The target was the bacterial phosphohistidine phosphatase SixA: MQKKMLYLVQHGEAKSKEEDPERSLTEKGRRDVKKVAVWAAQTGLRIEQIRHSGKRRAAETAEIFAKKLNLKKNVSAVSGIAPNDDVEPVASILEQEGQSIMIVGHLPFLNRLASRLLVGNSERTVVRFRNGGLVGLSCDSGNWSVALLVPGDLN

The starting design was a 63-residue minibinder: MTIIEKMKEYAKEQIENLMENAGLSLEQLRKSPYLSFMPNKDGKFFRVYLDENDEIVAEEIKR

Here is the predicted structure of the unmutated complex.
């Protein structure tokens, strides 16, 4: 049996609300996300679905990954992963998830989710995300581990 | 600063945080072969990991 994977992505660098009320990605944010997405595709990461918060910056980030991973028909906006949402409902879903998926979201939610899965304590930050960055977690018999840390914005 | 130096600094930050806040030892972190990767603009990819001497190593990935 292959271990299931969870890929957590913080959206790329986004414009301020003053520049764009919808906070779309900056040009740098798009480039950074694209570099990580190209790497993920060339490496052959197995990703079966991409879920995102529905906020413009997350949706745009998800679409860049979907294009490079050939997952355009497997992208959905979901509730419950907004920046300040409670992580426990999503963590419970992920414990039962059978597929390897990507979630594109926000801080502090992603910090808290990763910590909840890795050490059972959402209030202790155990991995640090960067804009456009990808954190891969593996799950083996309910035990989560860090498998992959890719910074998105080190150019 | 080179991209490799930036990747090593990123890896060091994550290792320190995982040890401090998740209680992981260097031995446990060495067993994780995928601490970080960085795609570059020339189509080359690197992985960064802890070797057997607990040194952060950046290594080009061959296809």
């Amino acid at each position: 049996m292959q271990k299931k994977m969870l890929y957590l992505v913080q959206h790329g660098e986004a414009k301020s609300k003053e520049e764009d009320p919808e906070r779309s990605l900056t040009e740098k944010g798009r480039r950074d996300v694209k570099k990580v997405a190209v790497w993920a595709a060339q490496t052959g990461l197995r990703i079966e679905q991409i879920r995102h918060s529905g906020k413009r910056r997350a949706a745009e980030t998800a679409e860049i990954f979907a294009k490079k991973l050939n997952l355009k028909k497997n992208v959905s906006a979901v509730s419950g992963i907004a920046p300040n949402d409670d992580v426990e409902p999503v963590a419970s879903i992920l414990e039962q998830e059978g597929q390897s998926i990507m979630i594109v979201g926000h801080l502090p939610f992603l910090n808290r989710l990763a910590s909840r899965l890795l050490v059972g304590n959402s209030e202790r930050t155990v991995v640090r995300f960067r804009n456009g960055g990808l954190v891969g977690l593996s799950c083996d018999s309910g035990n989560w581990s860090v498998a992959l840390l890719v910074p998105g914005d080190l150019n | 600063m080179t991209i490799i130096e930036k990747m090593k600094e990123y890896a060091k930050e994550q290792i320190e945080n995982l040890m401090e806040n998740a209680g992981l030892s260097l031995e446990q972190l060495r067993k994780s072969p995928y601490l970080s990767f960085m795609p570059n603009k020339d189509g080359k990819f690197f992985r960064v990991y802890l070797d057997e001497n607990d040194e952060i190593v950046a290594e080009e990935i061959k296809r």

The site lay mostly near the target's C-terminus. The binder's first helix ran along the loop from Arg124 to Arg130 and reached Leu149, Pro151 and Leu154. Its first strand made backbone hydrogen bonds with the target strand carrying Leu149, while nearby side chains met a target helix bearing Lys35, Trp39 and Gln42. Any residue numbered above 100 belongs to the target, and every swap was in the binder. All structures and outcomes here were computed predictions, and none was measured at the bench.

The first trial changed Tyr10 to Lys. The tyrosine, on the first helix, had rested against Arg130, Leu149 and Pro151. The swap was predicted to weaken binding, and no reliable pose emerged. Lysine probably made a poor substitute for a broad ring over leucine and proline, and it would also have brought positive charge near Arg130.

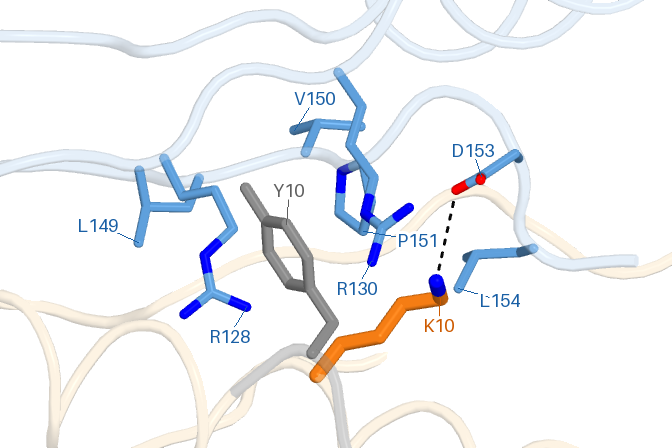
Tyr10 to Lys near the target's Arg130, Leu149 and Pro151, with the old side chain in gray, the new one in orange and target residues in blue. Dashes in these pictures mark polar contacts in a single prediction; the description keeps to bonds found in a majority of the models.

Trial 2 paired Glu20 to Val with Phe37 to Met. Glu20 had no lasting contact, whereas Phe37, on the first strand, touched the target's Trp39 and paired with Leu149 through its backbone. Predicted binding was essentially unchanged. Methionine kept both interactions and added Val150, though the binder's Glu13 stopped packing against Arg128. One hydrophobic side chain seemed able to stand in for another, but neither swap was kept.

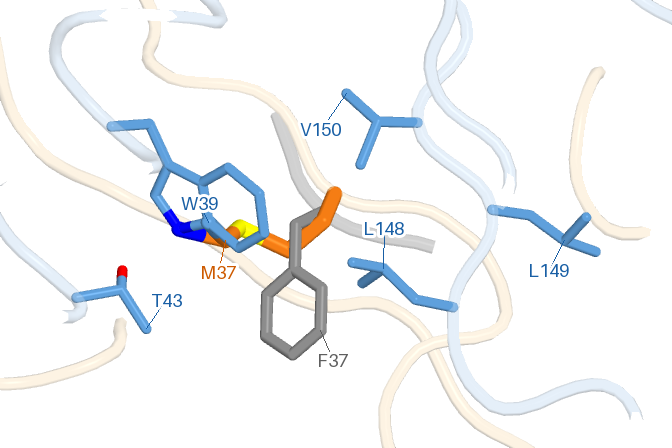
Phe37 to Met beside the target's Trp39, Leu149 and Val150.

Next came Gln14 to Glu with Phe45 to Leu. Gln14, on the first helix, hydrogen-bonded to the Arg128 backbone and lay against Arg128 and Leu149; Phe45, on the second strand, touched the target's Trp39 and Gln42. Together they were predicted to impair binding, and the binder's placement became uncertain. Glutamate cannot donate a hydrogen bond as glutamine can, and leucine offers less surface than phenylalanine, so either could have been responsible.

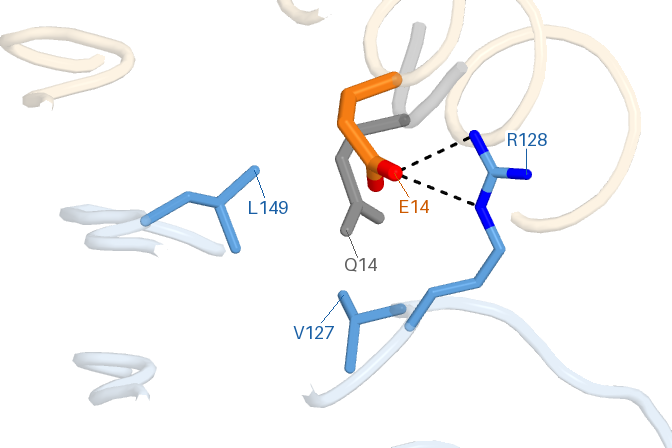
Gln14 to Glu, with the target's Val127, Arg128 and Leu149.

Trial 4 took Asn21 to Gly, late in the first helix. The asparagine had leaned on Arg124 and Val126 and hydrogen-bonded to the Thr125 backbone. This was predicted to improve binding, and it became the working design. The glycine backbone bonded to Arg124, while the binder's Asn17 lost its hydrogen bonds to the loop and Leu18 eased off Val126. Those losses made the gain hard to read from contacts alone, though removing the side chain may have let helix and loop fit more comfortably.

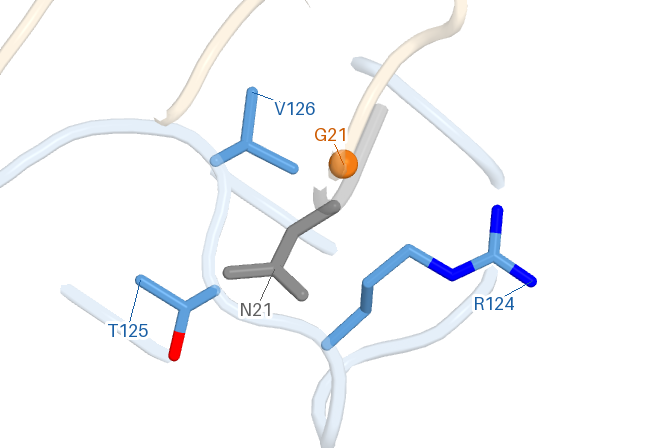
Asn21 to Gly against the target's Arg124, Thr125 and Val126.

In trial 5, Tyr10 to Trp was combined with Asn17 to Leu. Tyr10 then touched Arg130, Leu149, Pro151 and Leu154, and Asn17, two turns along the helix, touched only Val126. The variant was predicted to bind more tightly, so both swaps were carried forward. Tryptophan covered Leu149, Pro151 and Leu154, leucine spread along Thr125 through Arg128, and the binder's Met7 met Leu154. Both swaps offered more nonpolar surface to largely nonpolar partners, a plausible source of the gain, though their shares could not be separated.

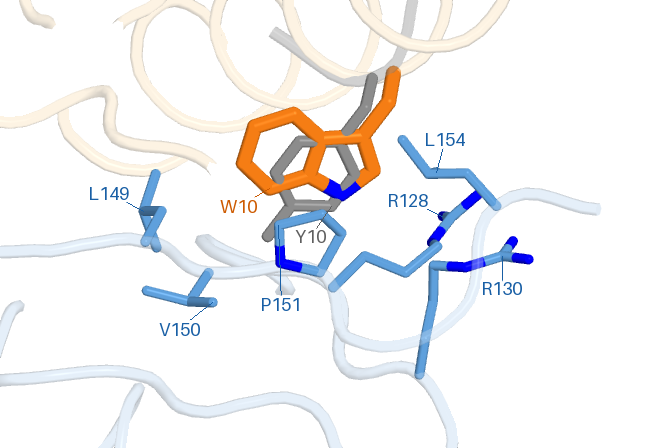
Tyr10 to Trp among the target's Arg130, Leu149, Pro151 and Leu154.

Trial 6 made four swaps: Gly21 to Asp, Phe37 to Met, Met38 to Gln and Lys41 to Ile. Gly21 held its backbone bond to Arg124, and Phe37 now lay on Pro151 and Leu154. In the loop after the first strand, Met38 nestled against the target's Val36, Trp39 and Val150, and Lys41 grazed the target's Lys35. Binding was predicted to weaken sharply, with no dependable pose. A polar amide in methionine's greasy niche was one suspect and a side chain at position 21 another, but neither was isolated.

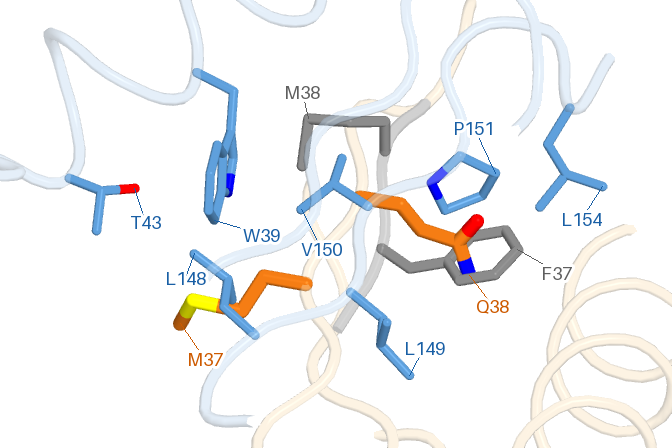
Met38 to Gln and Phe37 to Met, with the target's Trp39, Val150, Pro151 and Leu154.

Trial 7 changed Met38 to Lys alone, again replacing the side chain that sat on the target's Val36, Trp39 and Val150. It was predicted to impair binding. The lysine left that niche for Gly152, Asp153 and the target's Lys35, and the binder's Met7 came off Leu154. Lost hydrophobic burial, with two positive charges brought close together, offered a likely explanation.

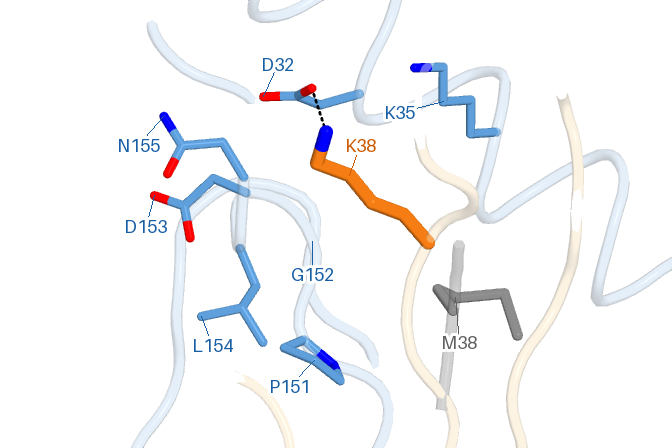
Met38 to Lys near the target's Lys35, Gly152 and Asp153.

Glu13 to Trp followed, at a helix position that lay against Arg128 and formed a salt bridge with it. The prediction was for weaker binding. Tryptophan still touched the arginine, but the charge pair was gone, and the binder's Gln14 shifted its packing from Arg128 to Val127. The negative charge apparently mattered more here than extra surface.

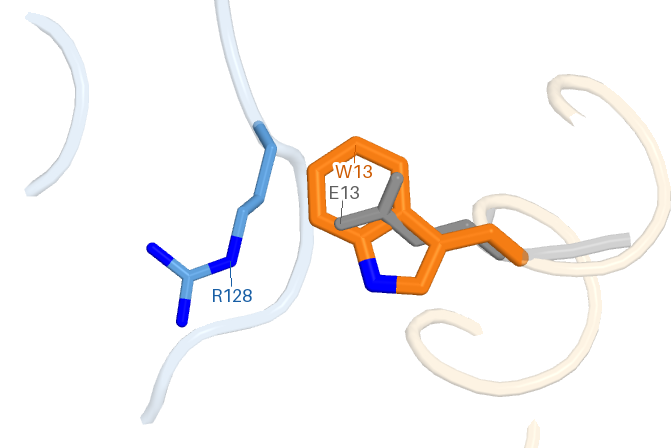
Glu13 to Trp beside the target's Arg128.

Trial 9 combined Lys6 to Trp, Leu18 to Lys, Gly21 to Ala and Leu35 to Ile. Lys6, early in the first helix, touched Leu154 and hydrogen-bonded to the Asn155 backbone. Leu18 lightly brushed Val126, Val127, Val146 and Leu149, Gly21 bonded to Arg124, and Leu35, on the first strand, rested on Leu149. The set was predicted to impair binding severely, and the model could not place the binder with confidence. Charge among the hydrophobic neighbors of position 18 looked costly, although any of the four might have contributed.

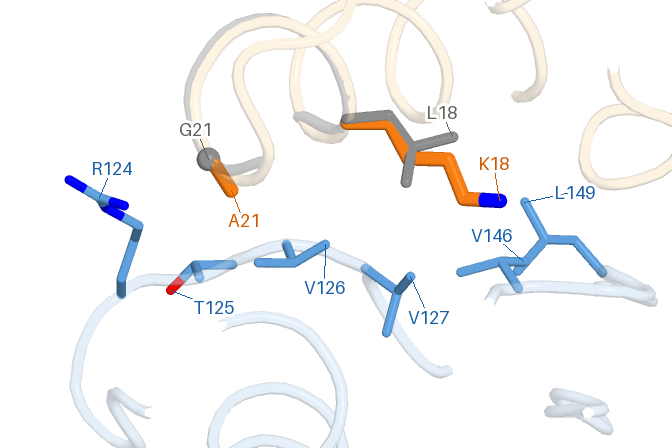
Gly21 to Ala and Leu18 to Lys, with the variant overlaid on the earlier design's pose, near the target's Arg124, Val126, Val127 and Val146.

Trial 10 changed Leu17 to Lys and Leu18 to Met. The first leucine covered Thr125 through Arg128, and the second only skimmed the nearby valines and Leu149. This variant was predicted to bind more weakly. Met18 actually settled more fully onto those residues and gained a backbone bond with Val126. Lys17, however, lost Val126 and Val127 and put its charge near Arg128, making it the likelier cause.

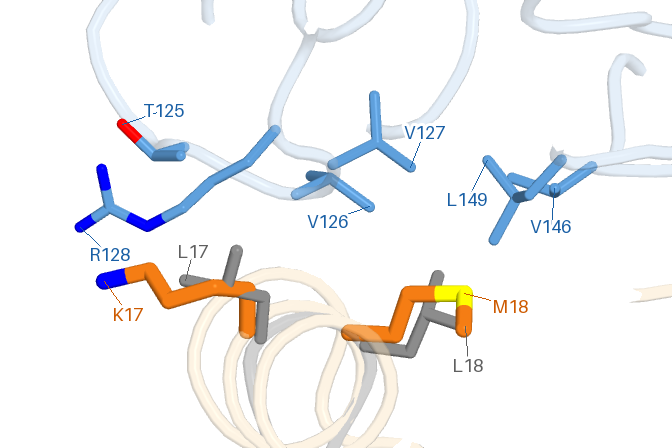
Leu17 to Lys and Leu18 to Met, with the target's Thr125 through Arg128, Val146 and Leu149.

Trial 11 brought together Gly21 to Gln, Tyr34 to Lys, Ser36 to Ala and Phe45 to Trp. Gly21 bonded to Arg124; on the first strand, Tyr34 touched Ala147 and Ser36 paired with the Leu149 backbone; Phe45 met the target's Trp39 and Gln42. The combination was predicted to weaken binding. Yet Gln21 lay along Arg124 through Val126, Lys34 made backbone bonds with Ala147 and Leu149, and both Ala36 and Trp45 touched the target's Trp39. These contacts did not explain the decline, though every variant that restored a side chain at position 21 had fared worse.

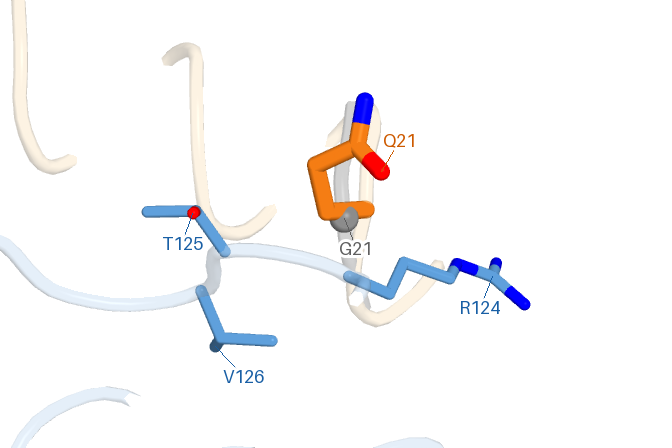
Gly21 to Gln beside the target's Arg124, Thr125 and Val126.

Then came Leu18 to Asn by itself, where the leucine made only glancing contact with Val126, Val127, Val146 and Leu149. Binding was predicted to be much weaker. Asparagine hydrogen-bonded to the Val126 backbone, and the binder's Met7 lost Leu154. One polar bond was probably poor compensation for placing an amide in such oily surroundings. Leucine may also have supported the binder's own helix.

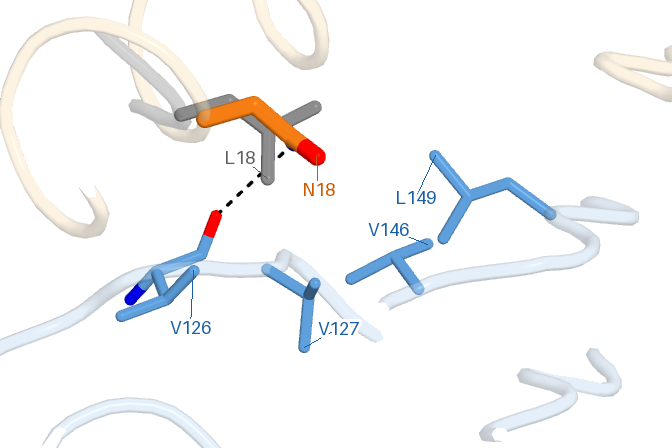
Leu18 to Asn among the target's Val126, Val127, Val146 and Leu149.

Trial 13 shortened Ile3 to Val at the start of the first helix, where isoleucine just reached Leu154. Predicted binding stayed about level, and the swap was not adopted. Valine made no persistent contact, suggesting that this position contributed little.

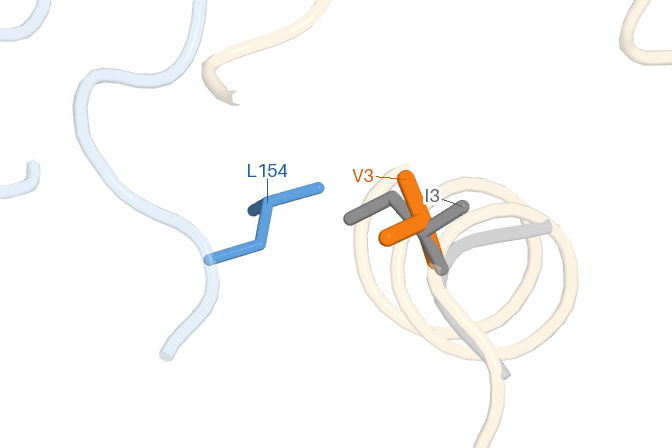
Ile3 to Val near the target's Leu154.

Trial 14 changed Ala22 to Glu, on the first helix within grazing distance of Val119 and Val126. The swap was predicted to impair binding. Glutamate did form a salt bridge with Arg124, and Leu18 moved onto Val126, but the binder's Lys6 stopped packing on Leu154. An exposed charge pair may not have repaid the cost of a larger, charged group beside two valines.

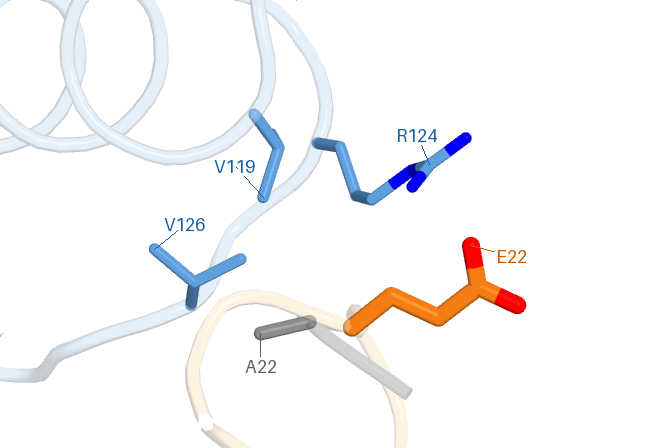
Ala22 to Glu, with the target's Val119, Arg124 and Val126.

In trial 15, Gln14 to Phe replaced the residue that bonded to the Arg128 backbone and touched Arg128 and Leu149. It was predicted to weaken binding greatly, leaving no well-defined pose. Like glutamate earlier, phenylalanine had no side-chain hydrogen-bond donor, and its ring may also have been too bulky.

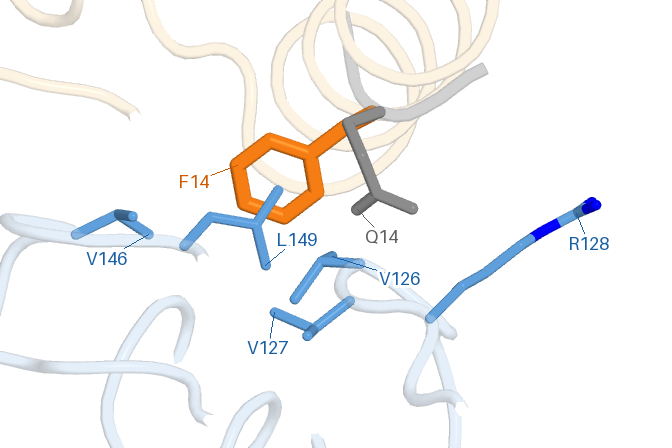
Gln14 to Phe near the target's Val127, Arg128 and Leu149.

Trial 16 made the Ser36 to Ala swap alone, at the strand position whose backbone paired with Leu149. This was predicted to strengthen binding greatly, and it joined the working design. Alanine packed against Leu149, although the backbone bond was no longer evident. Elsewhere in the binder, Lys6 hydrogen-bonded to Asn155 and Gln14 to the Val126 backbone, while Leu17 lost Val127. Removing a hydroxyl from a hydrophobic seam may have eased burial, though the contacts hardly accounted for so large a gain. The same swap had been part of the unfavorable trial 11, showing how a combination can conceal a useful change.

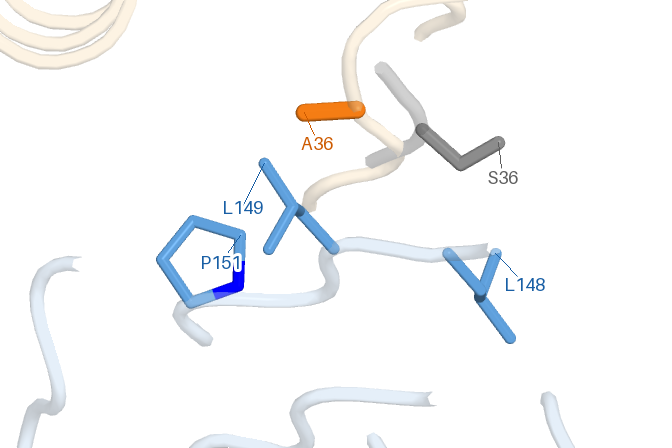
Ser36 to Ala beside the target's Leu148, Leu149 and Pro151.

Trial 17 changed Met38 to Gln on its own, with the methionine now resting on Pro151 and Leu154. The variant was predicted to bind far more weakly. Glutamine only brushed Gly152 and Asp153; the binder's Ala36 traded its packing on Leu149 for a backbone bond, and Leu17 lost Val126. As with lysine, a polar end group seemed unable to use the hydrophobic surfaces available to methionine.

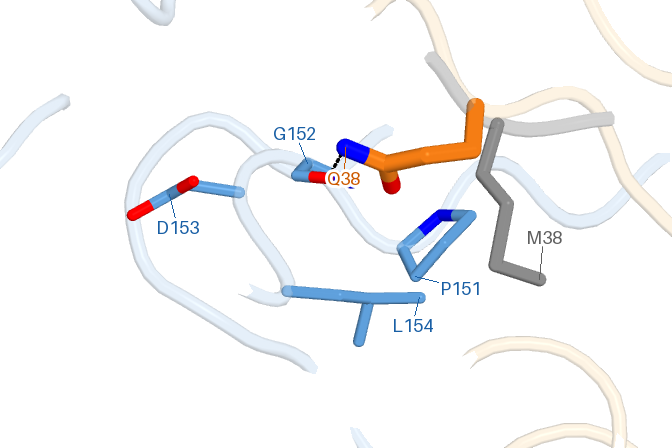
Met38 to Gln, with the target's Pro151, Gly152, Asp153 and Leu154.

Trial 18 combined Pro33 to Leu, Tyr34 to Lys, Leu35 to Met and Phe45 to Trp. Pro33, just before the first strand, had no regular partner. Tyr34 bonded to the Ala147 backbone and touched Leu148, Leu35 grazed Leu149, and Phe45 lay against the target's Lys35, Trp39 and Val150. The set was predicted to improve binding, and all four were kept. The pose shifted: Leu33 reached Leu148 and Leu149, Lys34 paired through its backbone with Ala147 and Leu149, and Met35 settled on Leu149. Trp45 and Ala36 met the target's Trp39, and Leu18 engaged Val127 and Val146. Strand pairing flanked by fuller hydrophobic packing was a plausible reason, but no single swap could take credit, especially as Lys34 and Trp45 had also appeared in trial 11.

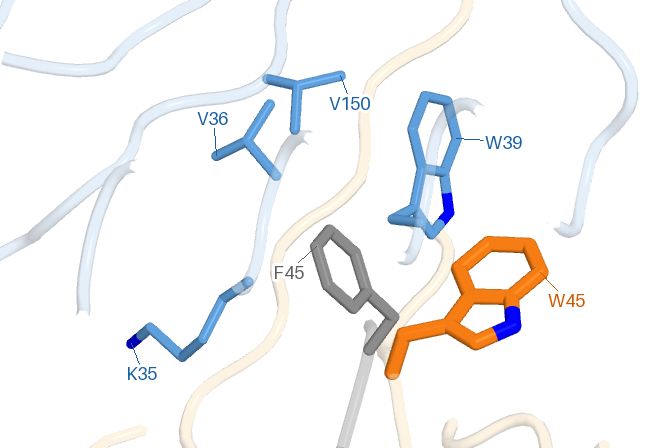
Phe45 to Trp near the target's Lys35, Val36, Trp39 and Val150.

That variant was the best of the run, with a confidently modelled interface, and was predicted to bind far more tightly than the start. It carried Tyr10 to Trp, Asn17 to Leu, Asn21 to Gly, Pro33 to Leu, Tyr34 to Lys, Leu35 to Met, Ser36 to Ala and Phe45 to Trp.

Its sequence was: MTIIEKMKEWAKEQIELLMEGAGLSLEQLRKSLKMAFMPNKDGKWFRVYLDENDEIVAEEIKR

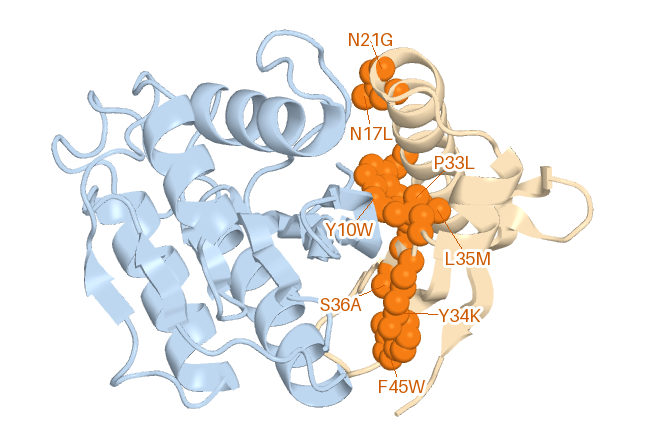
The whole final complex, with the target in pale blue, the binder in pale orange and side chains that differ from the start as orange spheres.

For this face of SixA, the predictions favored hydrophobic cover around Leu149, held in register by backbone pairing with that strand. On the binder's helix, they favored a large aromatic at 10 over Leu149, Pro151 and Leu154, leucines at 17 and 18 against the target's valines, glycine at 21 and a small residue at 22. The preferred polar side chains had specific partners: Glu13 for the charge of Arg128, and Gln14 for its backbone. On the binder's sheet and adjoining loops, they favored alanine at 36 and methionine at 38, with more tentative support for nonpolar residues at 33 and 35 and an aromatic at 45 facing the target's Trp39. They disfavored lysine near the target's Lys35, Arg128 or Arg130, polar groups at binder positions 18 and 38, and the loss of either Glu13 or Gln14. A new hydrogen bond or salt bridge did not by itself mean tighter predicted binding when it came at the expense of a hydrophobic fit.